# Designing a minibinder against a Campylobacterales four helix bundle protein

The target is a four helix bundle protein from Campylobacterales.

Target sequence: MGVSKEENSKRLRYIRLLGRFISGIIAWLSKADHPTKEQYDQKVDMNFRFLEKNEAVKLYKDEYTELEALGQKILDFRAGDETIETIKEELFYAQNQLEKRINARRYKKSKHDNHANDGW

Starting binder sequence: SSELVELLRRLRRLFGIGDDDQFDLFADVVEEDNFDVEDLEMFMKNFKNDRNLSEEELRELEEVKEEMEEIVRRRERRRQ

Co-folded model of the target and the binder:
């Protein structure tokens, strides 16, 4: 059986929430005054708990698998020994690269892509 | 529920919250009626830690938190 309307709706909502998880952490890192690794870990734990409340669904588009990879990278830094400065550098770079790939795809798709519902 | 949505709107007004991905992530969970008291505690602790709230602001935040807790507890009682 193919993808139902209900299943597709769950996928779109999950993509949106995953995007907010990623953007929320990265925006916090950008704005926080001297963030600590402890604060990073706590913030990721909290926001991931909220993301986990949604049923995880498999993502099929290349840009969305890259989105999941970026989310996993955020999670993996909790267990790592990287400094906050390294975490910021890696996440800002990864987000920027992902945005470039998403924008390149949207340019090819056409002008009628014009709304707020795009995940990235 | 409309009660929880109104409480989220009250938080946005009280603290000048527009586009905020962390807040919006929590708000989406709340709108799906998929949060518990522990989630609320974590959110409120983080909300306070991200800000330098005055004593008046802390009281206002606590009022909203208590109202949200009451709604969650009512839902828990209905399920039993």

All structures and binding effects described here are inferred by computation, not observed in experiments.

## 1. Candidate D21Y

D21Y, in the binder's second helix, is predicted to be harmful. Aspartate lies against target R20 and S23, whereas tyrosine keeps S23 and exchanges R20 for G24. Leaving the arginine may matter, but the contacts alone do not establish the cause.

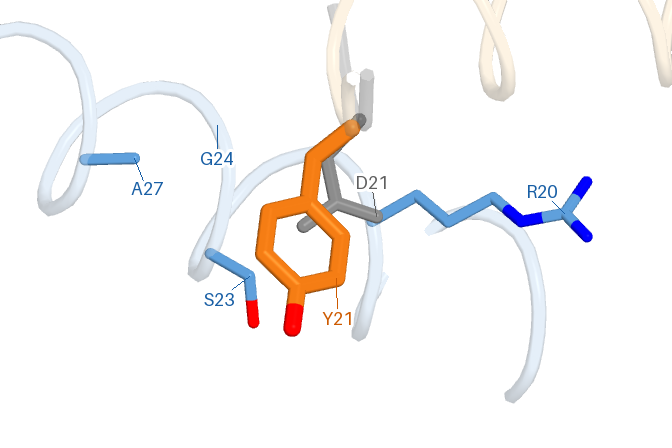
D21Y beside target R20, S23 and G24, with the old side chain gray, the new one orange and target residues blue. The close-ups each come from a single predicted structure, whose polar contacts are dashed; only those that persist from model to model count as bonds in the text.

## 2. Candidate F43L

F43L, in the third helix, scores far below the parent sequence. Phenylalanine rests against target F50, which the smaller leucine only grazes. Binder Q22 also loses its hydrogen bond to target N47. The aromatic ring probably provides nonpolar coverage that leucine cannot match.

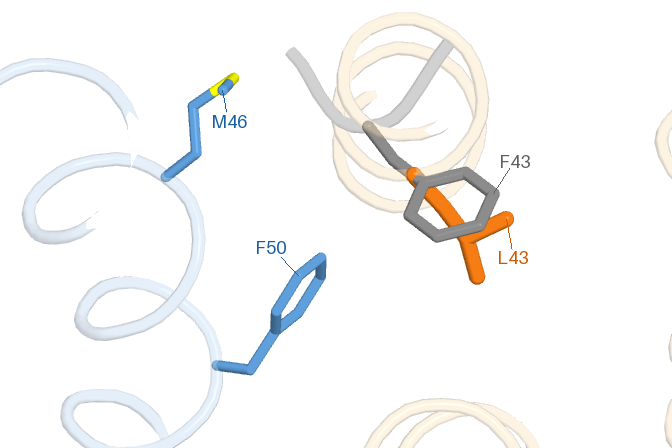
F43L with target M46 and F50.

## 3. Candidate D21W

D21W is predicted to be neutral. Tryptophan leaves target R20 and S23 and spreads across F21, G24, I25, K43 and N47, while binder D19 gains a salt bridge to target R20. The position evidently has room for a large ring, but wider contact brings no computed advantage.

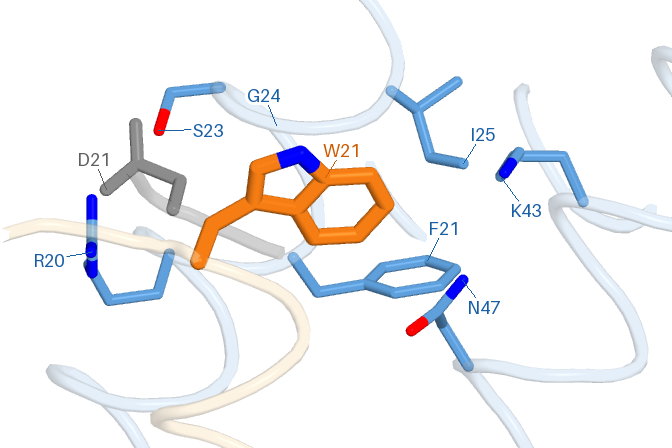
D21W with target R20, F21, S23, G24, I25, K43 and N47.

## 4. Candidate D21A

D21A is predicted to be harmless. Alanine touches target R20 and S23 just as aspartate does, so the carboxylate seems dispensable in this parent sequence. With both alanine and tryptophan tolerated, size alone cannot explain the tyrosine result. The parent sequence keeps D21.

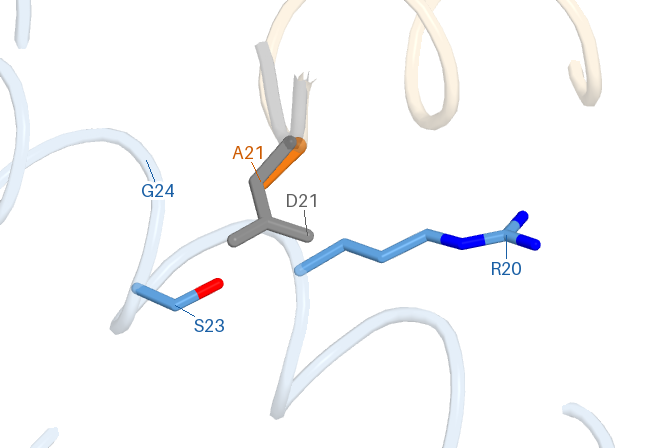
D21A with target R20, S23 and G24.

## 5. Candidate N46V

The predicted effect of N46V, in the third helix, is negative. Valine preserves the contact with target M46 but cannot replace asparagine's hydrogen bond to target K43. Binder Q22 shifts its own hydrogen bond from target N47 to K43. A polar side chain appears to suit this spot beside the lysine.

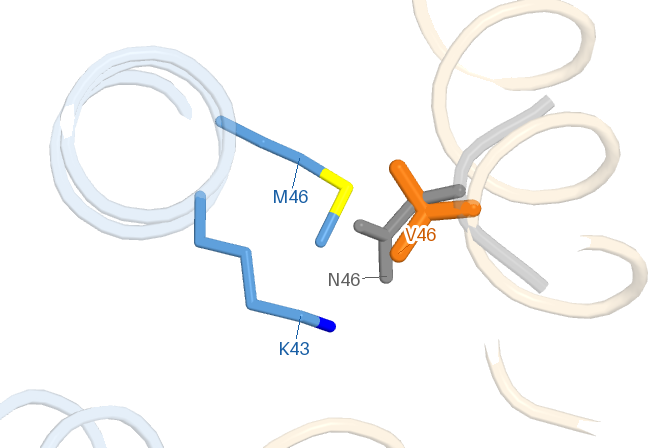
N46V with target K43 and M46.

## 6. Candidate L25M

L25M, in the second helix, is computed to be unfavorable. Leucine nestles among target L17, F21, N47 and F50. Methionine gives up N47 and reaches R20 and L51, while binder F43 loses contact with target F50. The longer, flexible chain may fit this largely hydrophobic patch less well and disturb its neighbors.

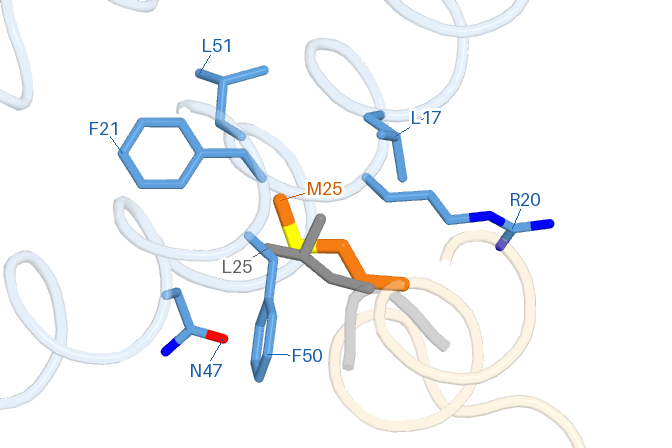
L25M with target L17, R20, F21, N47, F50 and L51.

## 7. Candidate D28E

D28E, in the second helix, scores above the parent sequence. Aspartate forms salt bridges with target R16 and R20 and touches L17. Glutamate retains R16 and L17 but loses the R20 bridge, so the contacts do not explain the gain. Its extra methylene may allow a more comfortable geometry, and glutamate generally favors helices more than aspartate does. D28E is carried forward into the parent sequence.

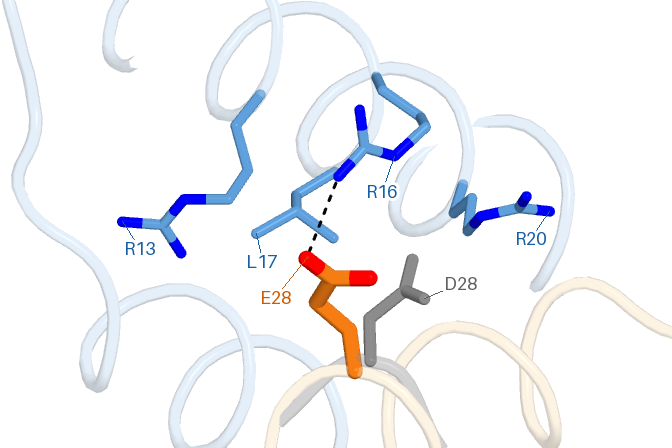
D28E with target R13, R16, L17 and R20.

## 8. Candidate L25F

L25F is predicted to be strongly deleterious. Phenylalanine keeps leucine's partners and adds target R20, but binder F43 again loses target F50, and binder D21 loses target R20. Methionine and phenylalanine are both hydrophobic, so their results suggest that this site depends on leucine's compact, branched shape.

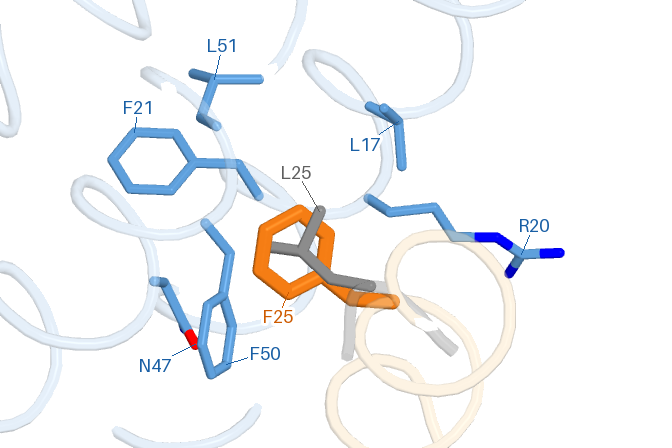
L25F with target L17, R20, F21, N47, F50 and L51.

## 9. Candidate G18D

G18D, in the loop before the second helix, is predicted to be beneficial. Neither glycine nor aspartate makes lasting contact with the target. Elsewhere, binder E28 gains a salt bridge to target R20, binder E32 meets target K53, and binder N34 gains a backbone hydrogen bond with that lysine. The effect is presumably indirect, perhaps through a steadier loop or more negative charge facing a basic surface. G18D joins D28E in the parent sequence.

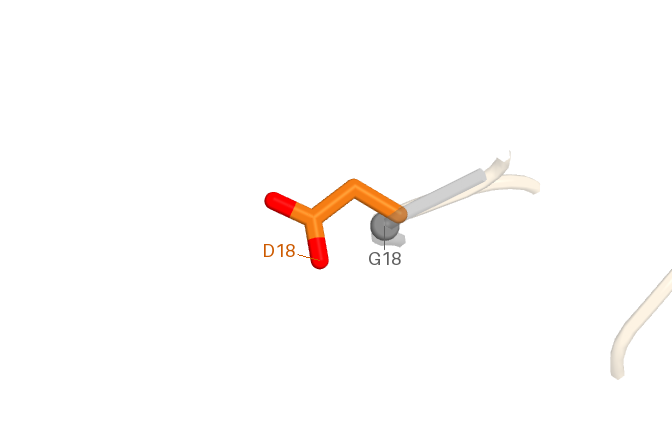
G18D, with no target residue close enough to be drawn.

## 10. Candidate E38D

The predicted effect of E38D, in the third helix, is strongly negative. Glutamate forms a salt bridge with target R49, whereas aspartate hardly reaches it. The charge is unchanged, so the likely problem is a side chain too short to deliver it.

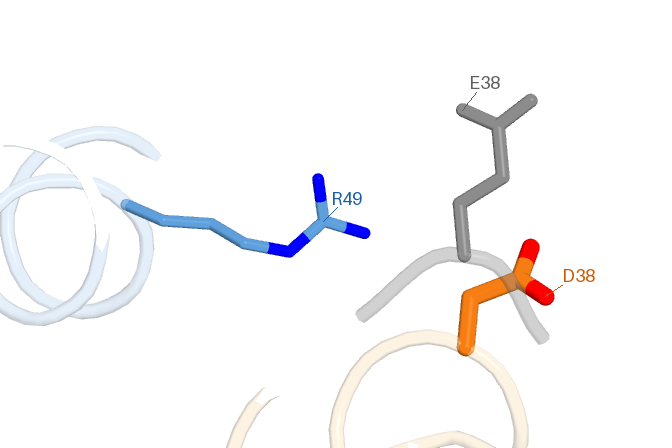
E38D with target R49.

## 11. Candidate E32D

E32D, in the loop between the second and third helices, scores far below the parent sequence. Glutamate forms a salt bridge with target R13 and lies against K53. With aspartate, the complex cannot be modelled reliably, so its contacts are unknown. Glutamate's length may be needed to engage both target residues.

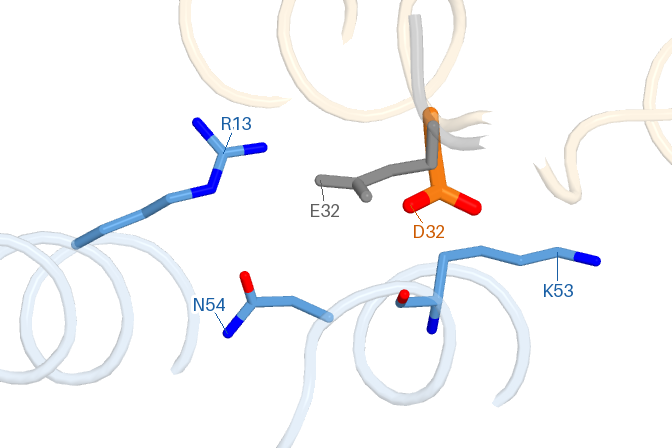
E32D laid onto the parent sequence's pose, with target R13, K53 and N54.

## 12. Candidate F35H

F35H, in the same loop, is computed to be unfavorable. Phenylalanine only brushes target K53, and histidine has no persistent target contact. Binder E28 loses its backbone hydrogen bond with target R13 and its salt bridge to R20, although binder D36 gains a bridge to target K53. Phenylalanine may support the binder's own structure and so position nearby acids.

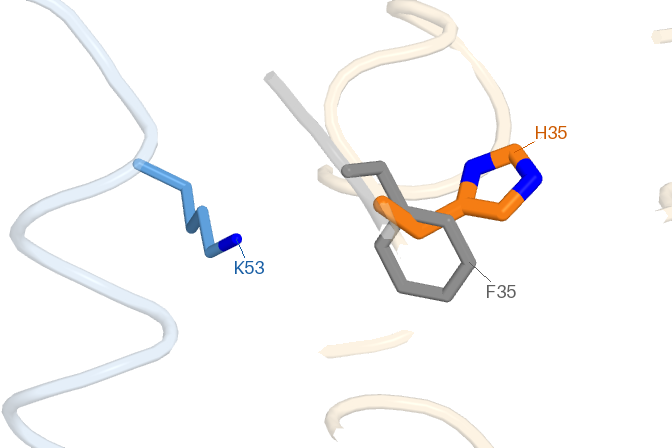
F35H with target K53.

## 13. Candidate E32S

E32S is predicted to be very harmful. Serine has neither the charge for glutamate's salt bridge to target R13 nor its reach toward K53, and the placement of the binder is again too uncertain to read contacts. Since aspartate also fares poorly, charge alone seems insufficient here.

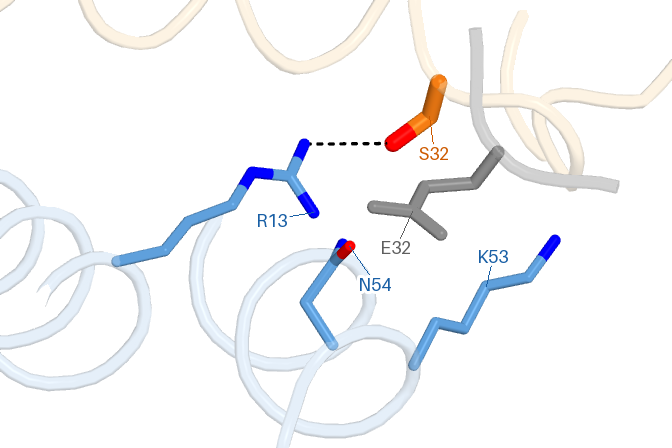
E32S with target R13, K53 and N54.

## 14. Candidate D21N

D21N scores far below the parent sequence. In this parent, D21 forms a salt bridge with target R20, which asparagine reduces to a hydrogen bond while still touching R20 and S23. Binder E28 also loses its bridge to R20, and binder E32 and N34 lose interactions with target K53. Alanine and tryptophan were tolerated before D21 had this bridge, so the charge may matter only in the newer context.

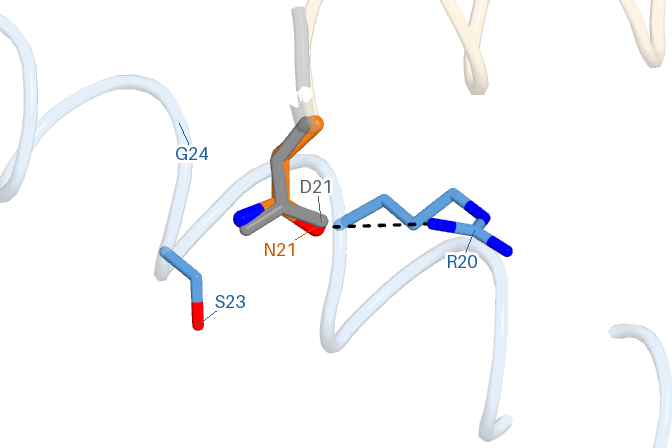
D21N with target R20, S23 and G24.

## 15. Candidate D50N

D50N, in the third helix, is computed to be highly unfavorable. Aspartate forms a salt bridge with target K43, while the similarly sized but neutral asparagine makes only marginal contact. Binder Q22 also loses target G24 and N47. The charge pair probably secures this end of the interface.

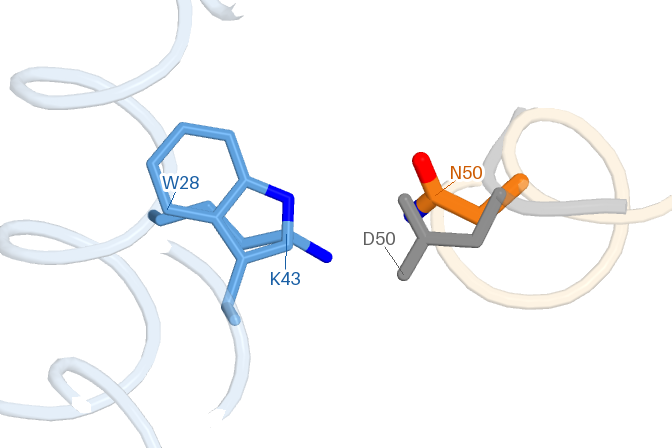
D50N with target W28 and K43.

## 16. Candidate F26L

F26L, in the second helix, is predicted to be strongly deleterious. Both side chains touch target F50, so the contacts do not account for the drop. As at binder position 43, the aromatic ring may offer broader packing against the target or within the binder.

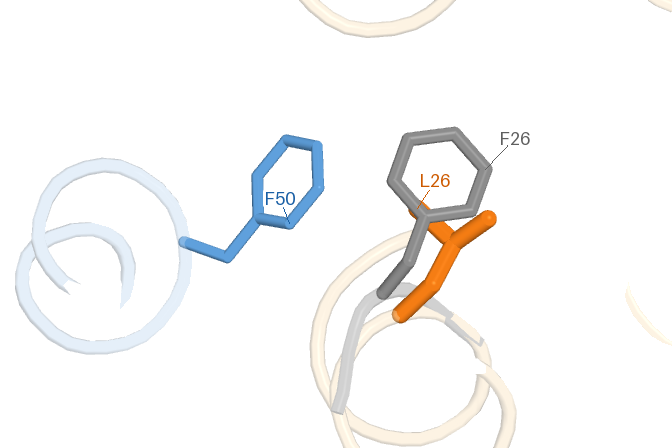
F26L with target F50.

## What this target wants from a binder

The best design is G18D/D28E. It scores far above the starting binder, and its interface is modelled with confidence.

Final binder sequence: SSELVELLRRLRRLFGIDDDDQFDLFAEVVEEDNFDVEDLEMFMKNFKNDRNLSEEELRELEEVKEEMEEIVRRRERRRQ

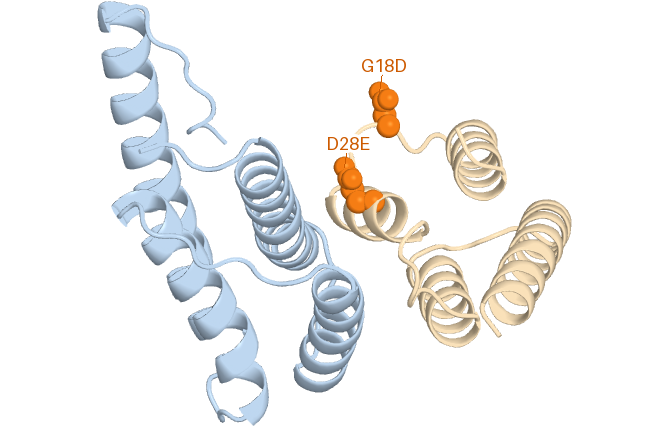
The final complex, with the target pale blue, the binder pale orange and the side chains that differ from the start as orange spheres.

The predictions favor a closely fitted hydrophobic center. Binder L25, F26, V29 and F43 gather around target F50, with L25 also meeting target L17 and F21. Leucine is preferred at binder position 25, and phenylalanine at 26 and 43.

Around this center, the predictions favor acids that reach the target's basic residues. Binder D21, D24, E28 and E32 serve the cluster of target R13, R16 and R20. Binder D36, E38 and D39 pair with target R49, D39 also with K53, and binder D50 with target K43. Glutamate is favored over aspartate at binder positions 28, 32 and 38. Hydrogen bonds from binder Q22 to target N47 and from binder N46 to target K43 complete the polar rim. Binder D18 and F35 appear to help indirectly. D24, V29, D36, D39 and Q22 are never varied, so their roles rest on modelled contacts alone.

The predictions argue against shortening the glutamates, neutralizing D21 or D50 in the final design, removing the hydrogen bond at binder position 46, shrinking the central aromatics or enlarging L25. Fit and well-placed charge appear to matter more than touching more of the target.